Side-chain swaps in a minibinder against a bacterial MarR family regulator

Target, a bacterial DNA-binding transcriptional regulator of the MarR family (possibly a single domain): MISLTQSAARYVSKLSNKLRRKLDAFSSRKEFSGSQGRTLHFLLAQTEDIFQKDIEEEYSIRPSTATELLKQMEKNGLIVRESVAYDNRLKKIVVTEKALSYKRQVVEDLTTLEETLVKDIPEADLQVFFRVIEKMMDNLSE

Starting binder, 63 residues: MSRRGRKYSRRALRLEAEMLEKFLKNLFSQLGRNEGDPGARKRIIKFIKSTIRDLKEVFEELQ

Predicted complex (target, then binder):
């Protein structure tokens, strides 16, 4: 059966897989996975205390998946857990000096990925894409 | 040309600058949280300086 109908869900899934593979390829030059690199970038960009739930929400992943990711990042020396003064049962996620040493590589890899991803796509088309993908994400939130 | 050996589009350079600005804000926040640790503060200041240098390079390419 040849289908002529384009499926938005299929295209989004394929693009997501291709992006993951590209990020993993960047990580072959580092001692951590592509998902750890993305999470490191997220953590480096925050000015407020970040907890595991923030990771779960940012990447729409299950608590068990986030727990394993953070354990591996801690094992790799990229993060530590610290108690917060207002509730000693809460442990925030803090990047280490080792993680900061990857700052330039993470920024360069993400900048290169963006450049590659949008190569030869007119700005007007990109703006339409952003509007459409945001609406799709809103539709899935309810 | 950039020191990276690759020329980025203006869009990619703007995104890079935004990432570096957020990293800089994060580093200043870390500096404030480490007032009692001179060694940590010295290392954080080193990363602040390198991030400012990177940001300067991006703005030079945006000209």
């Amino acid at each position: 059966m040849i289908s002529l109908t384009q499926s938005a869900a299929r295209y989004v899934s394929k693009l997501s897989n291709k992006l993951r593979r590209k990020l993993d390829a960047f990580s072959s030059r580092k001692e951590f996975s592509g998902s750890q690199g993305r999470t490191l970038h997220f953590l480096l960009a925050q000015t407020e205390d970040i907890f595991q739930k923030d990771i779960e929400e940012e990447y729409s992943i299950r608590p068990s998946t986030a727990t394993e990711l953070l354990k591996q990042m801690e094992k790799n020396g990229l993060i530590v857990r610290e108690s917060v003064a207002y509730d000693n049962r809460l442990k925030k996620i803090v990047v280490t000096e080792k993680a900061l040493s990857y700052k330039r590589q993470v920024v360069e890899d993400l900048t290169t990925l963006e450049e590659t991803l949008v190569k030869d796509i007119p700005e007007a088309d990109l703006q339409v894409f952003f509007r459409v993908i945001e609406k799709m994400m809103d539709n899935l939130s309810e | 040309m950039s020191r990276r050996g690759r020329k980025y589009s203006r869009r990619a350079l703007r995104l890079e600058a935004e990432m570096l600005e957020k990293f800089l804000k994060n580093l200043f926040s870390q500096l404030g949280r480490n007032e009692g640790d001179p060694g940590a503060r010295k290392r954080i200041i080193k990363f602040i300086k390198s991030t400012i240098r990177d940001l300067k390079e991006v703005f030079e390419e945006l000209q």

The site lay mainly along target residues H41 to T47 and V95 to E115. The binder's first helix laid M19, L20, F23 and L27 across a largely nonpolar target surface including L44, A45, L100 and V107. Its second helix faced the target's charged E97, K103 and R104, and its N-terminal loop ran beside the target's T111, T112 and E115. All structures and binding outcomes described here were computed, not measured. Each trial was compared with the parent sequence, the best design up to that point.

Carrying K22I/Q30R in trial 1, the binder was predicted to attach far less firmly. In the parent sequence, K22 rested against target A45, and Q30 only grazed target V95 and L100. The variant could not be placed reliably on the target, so there were no new contacts to interpret, and the trial did not separate the two swaps.

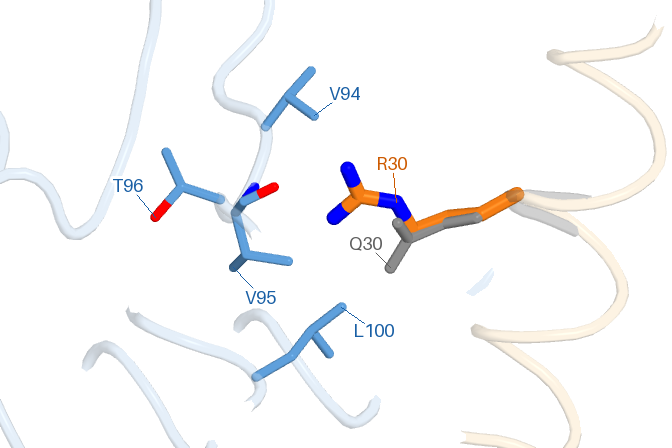
Q30R near target V94, V95, T96 and L100, overlaid on the parent pose, with the old side chain gray, the new one orange and target residues blue. These views use one predicted model apiece and draw its polar contacts as dashes; the discussion ignores those that don't recur across predictions.

In trial 2, binding was evaluated for F47Y, which neither helped nor hurt appreciably in the prediction. Both rings lay against target E97, L100 and S101, and the tyrosine added a hydrogen bond to E97. That bond may have done little more than repay the cost of taking a hydroxyl out of water. F47 was retained.

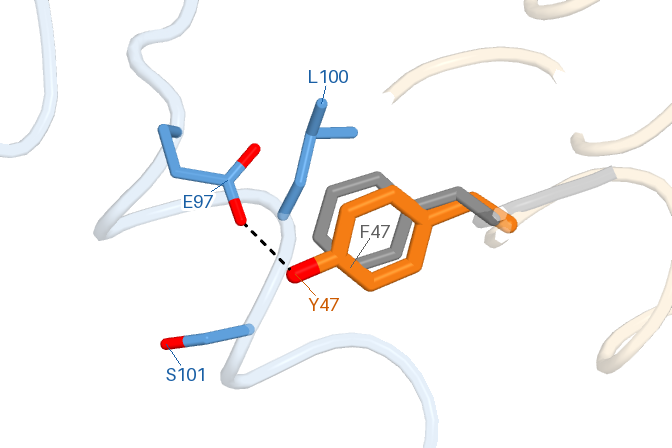
F47Y with target E97, L100 and S101.

A12I/L27V, in trial 3, was a large loss for predicted binding. Where alanine had touched target E115, isoleucine also reached T111 and E114, while V27 kept the contact with target L100. Nearby, binder S9 lost its backbone hydrogen bond to target E115, and binder R11 its salt bridge to target E123. Added bulk at position 12 may have disturbed these neighbors, although L27V could also have contributed.

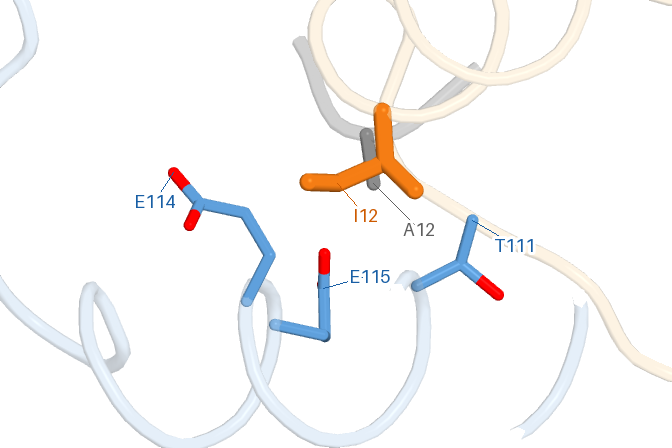
A12I with target T111, E114 and E115.

Following A12G in trial 4, the binder was expected to bind about as tightly as the parent sequence. Alanine's packing against target E115 gave way to a backbone hydrogen bond with the same residue. The methyl group thus seemed dispensable, but removing it offered no advantage, and A12 stayed.

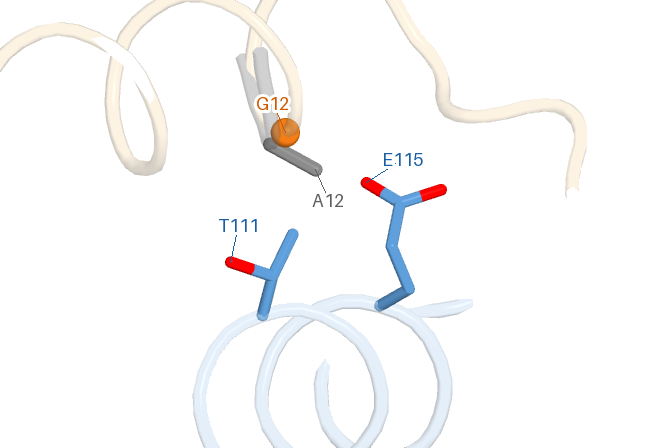
A12G with target T111 and E115.

In trial 5, the computed outcome of Y8R for engagement of the target was a large loss. The tyrosine had lain across target T111, T112 and E115 and hydrogen-bonded to T112, whereas the arginine variant found no dependable binding position. A positive charge near the target's glutamates was apparently no substitute for the hydroxyl-bearing ring.

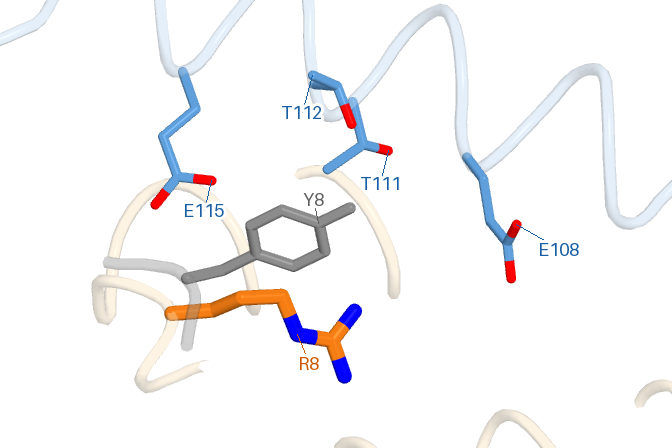
Y8R with target E108, T111, T112 and E115.

Trial 6 introduced K22V; the binder was now predicted to bind less readily. Valine still touched target A45, but binder F23 lost its contact with that residue, and binder N26 lost its hydrogen bond to the backbone of target L43. Short, beta-branched valine suits a helix less well than lysine does, which may have unsettled this stretch.

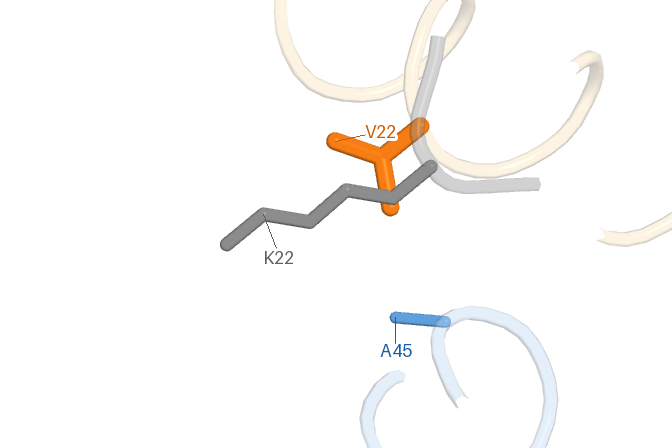
K22V with target A45.

Carrying E16Q/Q30R in trial 7, the binder was predicted to attach more firmly. Q16 kept the glutamate's packing against target V107 and T111 and added a hydrogen bond to T111. R30 hydrogen-bonded to the backbone of target V95 and leaned on target L100, both of which glutamine had merely brushed. A neutral amide plausibly suited an acidic stretch of the target, and arginine offered longer reach, but neither swap could be credited alone. This variant became the parent sequence.

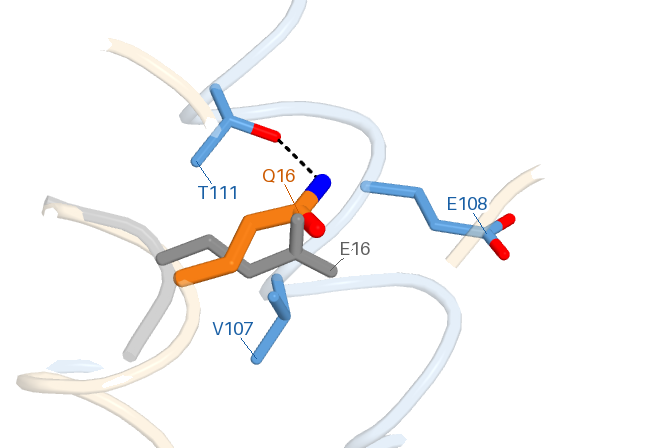
E16Q with target V107, E108 and T111.

In trial 8, binding was evaluated for T51Q, which hurt it in the prediction. Glutamine preserved the threonine's hydrogen bond to target K103 and also packed against that lysine. Farther away, binder M1 lost its contacts with target R104, V107 and E108. The local contacts did not explain the decline.

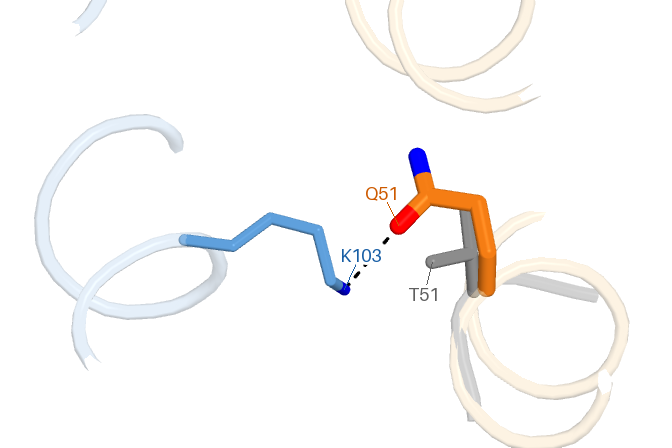
T51Q with target K103.

Y8F/S9R, in trial 9, was a large loss for modelled binding. In the parent sequence, Y8 by now only skimmed the target, while S9 held target E115 through backbone and side-chain hydrogen bonds. In the variant, F8 touched E115, R9 made no lasting contact, and the binder shifted on the site. Losing the serine's bonds may have freed the loop, though the missing tyrosine hydroxyl could also have mattered.

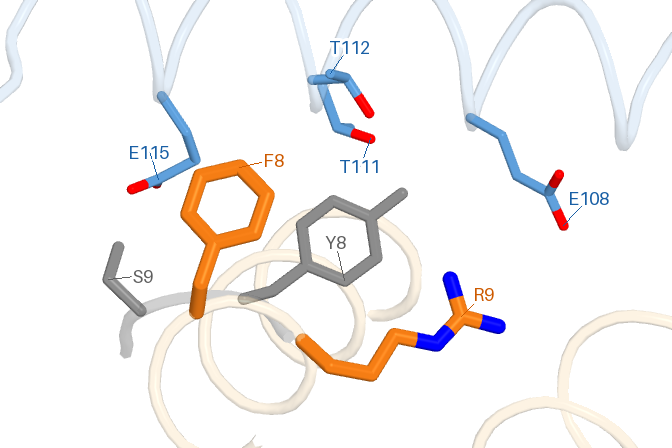
Y8F/S9R with target E108, T111, T112 and E115.

Following Y8T/K22I in trial 10, the binder was expected to bind far less tightly than the parent sequence. The swaps replaced the ring near target T111 and T112 and the lysine against target A45, and no reliable arrangement of the complex emerged. Both positions had already proved sensitive to single swaps, so either or both could have been responsible.

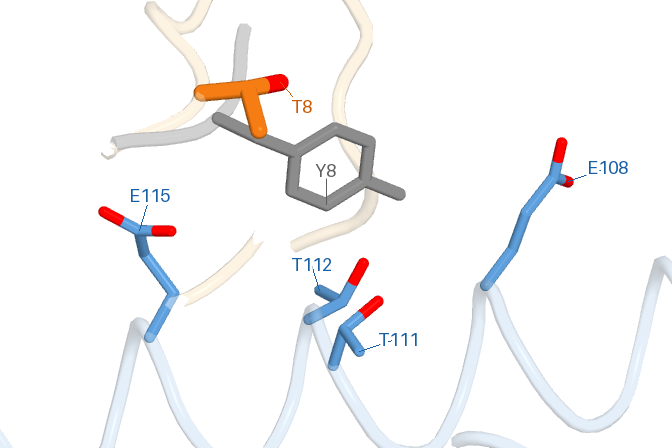
Y8T overlaid on the parent pose, with target E108, T111, T112 and E115.

In trial 11, the predicted outcome of T51E for engagement of the target was a loss. Glutamate replaced the hydrogen bond to target K103 with packing and a salt bridge, while binder M19 lost contact with target V107 and T111. Together with T51Q, this suggested that position 51 suited a compact side chain better than a long one, even one of complementary charge.

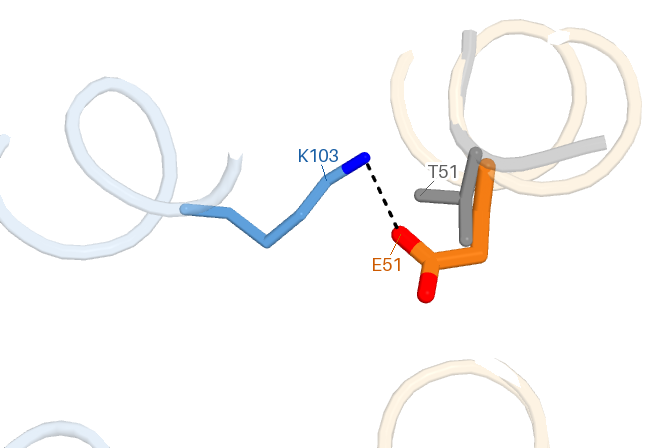
T51E with target K103.

Trial 12 introduced F23Y; the binder was now predicted to bind more readily. Tyrosine kept the phenylalanine's contacts with target H41, L44, A45, K103 and V107 and added a hydrogen bond to H41. The gain probably arose because a ring that was already well seated could present its hydroxyl to a polar partner without giving up its packing. F23Y joined E16Q/Q30R in the parent sequence.

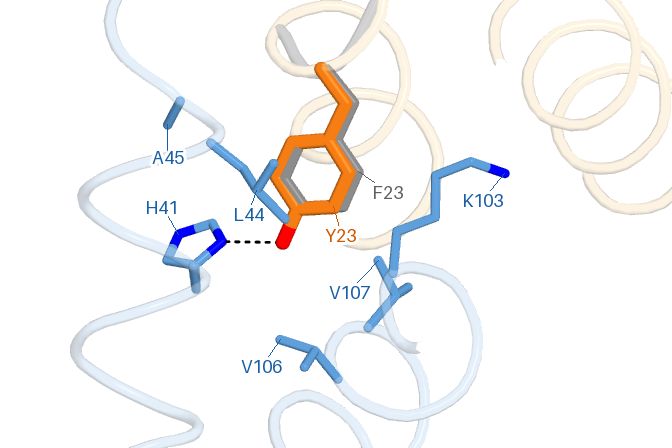
F23Y with target H41, L44, A45, K103, V106 and V107.

Carrying N26I in trial 13, the binder was predicted to attach far less firmly. Asparagine had hydrogen-bonded to the backbone of target L43 and Q46 and rested on L44, whereas isoleucine lay against target A45 and T47. Binder Y23 also lost contact with A45. A hydrocarbon side chain cannot make the amide's bonds, and it probably left those target backbone groups poorly satisfied.

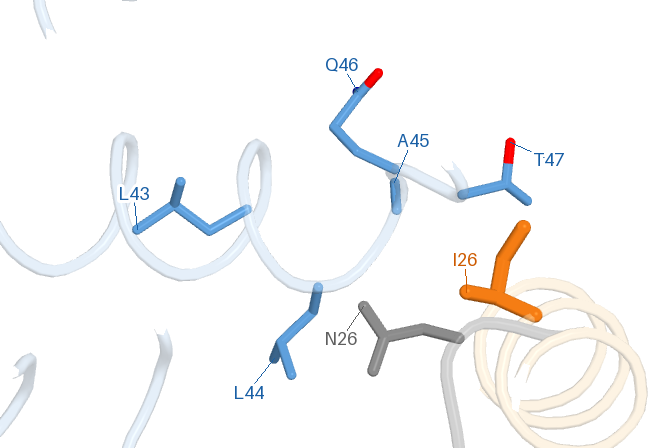
N26I with target L43, L44, A45, Q46 and T47.

In trial 14, modelled binding was evaluated for R30Y, which hurt it. Tyrosine packed against target V95 but gave up the arginine's hydrogen bond to that residue's backbone. A new salt bridge between binder R33 and target D49 did not make up the difference. As at position 26, bonding to the target backbone appeared to be worth more than packing.

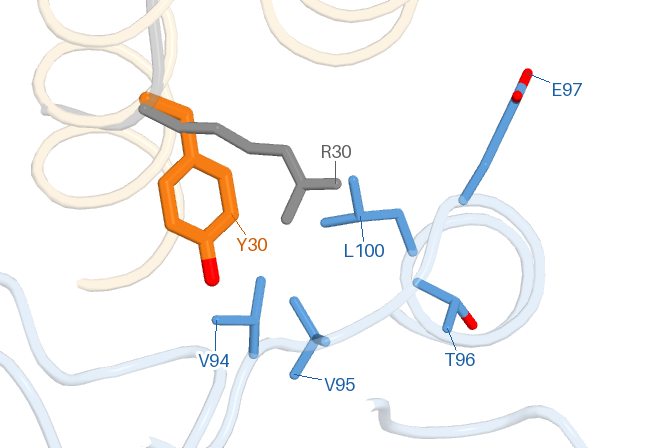
R30Y with target V94, V95, T96, E97 and L100.

Q16E/D54Q, in trial 15, was a large loss for predicted binding. Q16 had hydrogen-bonded to target T111, and D54 had formed salt bridges with target K103 and R104. The variant had no trustworthy placement on the target. Because the starting binder had formed a modelled interface with E16, the lost charge at position 54 seemed the likelier cause, but D54Q was not tested alone.

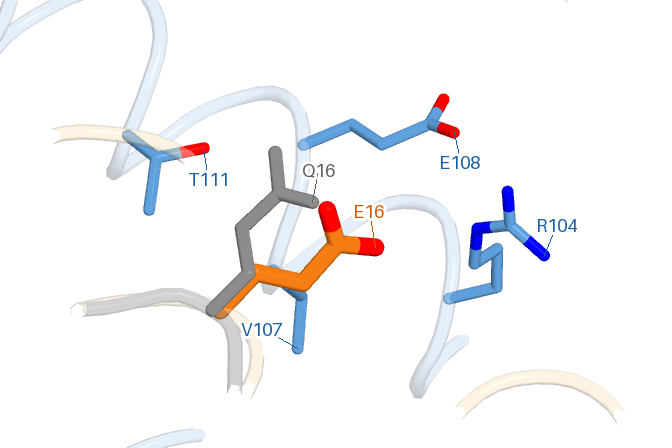
Q16E overlaid on the parent pose, with target R104, V107, E108 and T111.

Following Y8K/K22F in trial 16, the binder was expected to bind far less tightly than the parent sequence. In place of the tyrosine's light contacts, K8 formed a salt bridge with target E108 but also approached the like charge of target R104. F22 touched target A45, as lysine had. The binder shifted, losing the backbone bond from S9 to target E115, the salt bridge from R11 to target E114 and the bond from Q16 to target T111. These losses probably outweighed the new contacts, though neither swap was isolated.

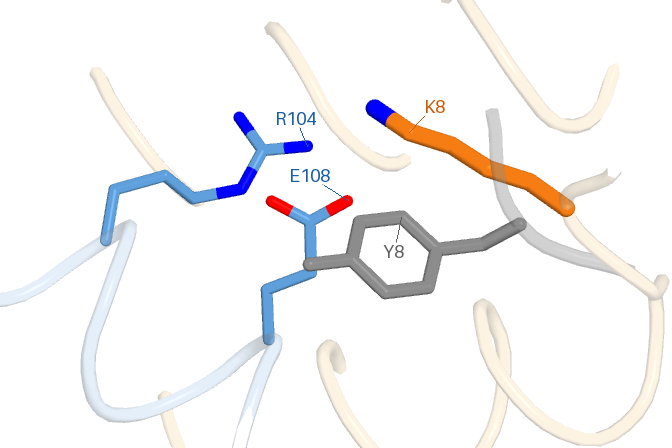
Y8K with target R104 and E108, with the parent binder overlaid on the variant's pose.

In trial 17, the computed outcome of N26G/S29D for engagement of the target was a loss. D29 lay against target T47 as serine had, but G26 scarcely reached the target and lacked the asparagine's bonds to the backbone of L43 and Q46. In line with N26I, the missing amide was a plausible cause, although glycine's flexibility or the new charge at position 29 may have contributed.

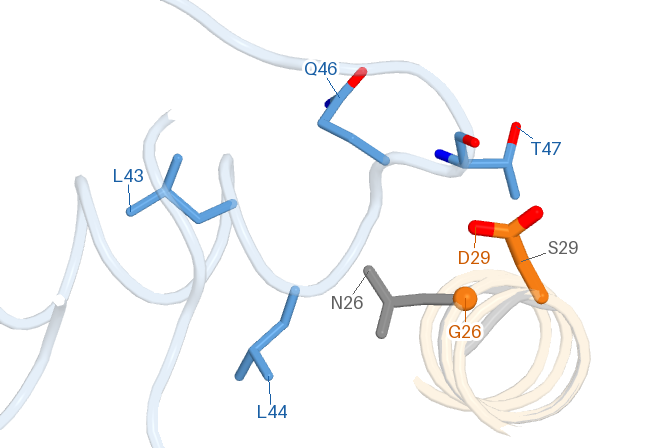
N26G/S29D with target L43, L44, Q46 and T47.

The best design overall came from trial 12 and carried E16Q/F23Y/Q30R. It was predicted to bind far better than the starting binder, and its interface was modelled with confidence.

Final binder: MSRRGRKYSRRALRLQAEMLEKYLKNLFSRLGRNEGDPGARKRIIKFIKSTIRDLKEVFEELQ

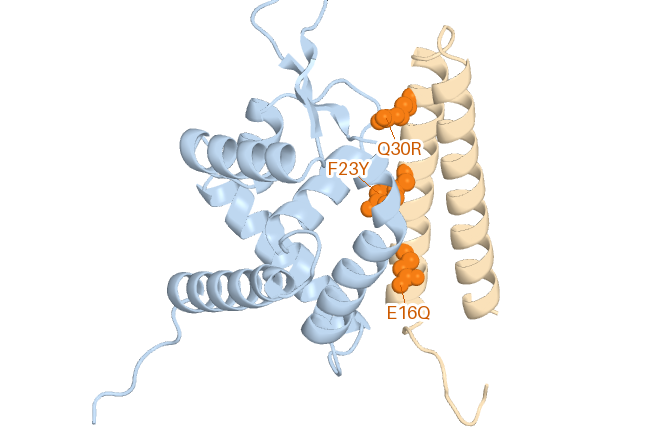
The whole final complex, with the target pale blue, the binder pale orange and the side chains changed by E16Q/F23Y/Q30R as orange spheres.

Overall, the predictions favored a first helix that combined nonpolar packing with well-placed hydrogen bonds. The clearest preference was for tyrosine at binder position 23, packed among target L44, A45, K103 and V107 and bonded to H41, with the untested binder residues M19, L20 and L27 packing alongside. Asparagine at 26 and arginine at 30 were favored as partners for the target backbone. Glutamine at 16 bonded to target T111, although its benefit was seen only together with R30. On the second helix, the preferred design paired a compact threonine at 51 with target K103, and acidic side chains at 54 and 57 with the basic patch of target K103 and R104. Position 47 accepted phenylalanine or tyrosine. Toward the binder's N-terminus, the predictions favored keeping tyrosine at 8, serine at 9 against target E115, arginine at 11 against target E114, and alanine or glycine at 12.

The predictions argued against replacing binder Y8, K22 or N26, lengthening the side chain at 51, and trading bonds to the target backbone for packing. Less certainly, since these swaps came in pairs, they also disfavored bulk at 9 or 12 and removal of the charge at 54. An added salt bridge or hydrogen bond did not by itself ensure better predicted binding, and the variants that improved gained hydrogen bonds while keeping the packing at the swapped positions.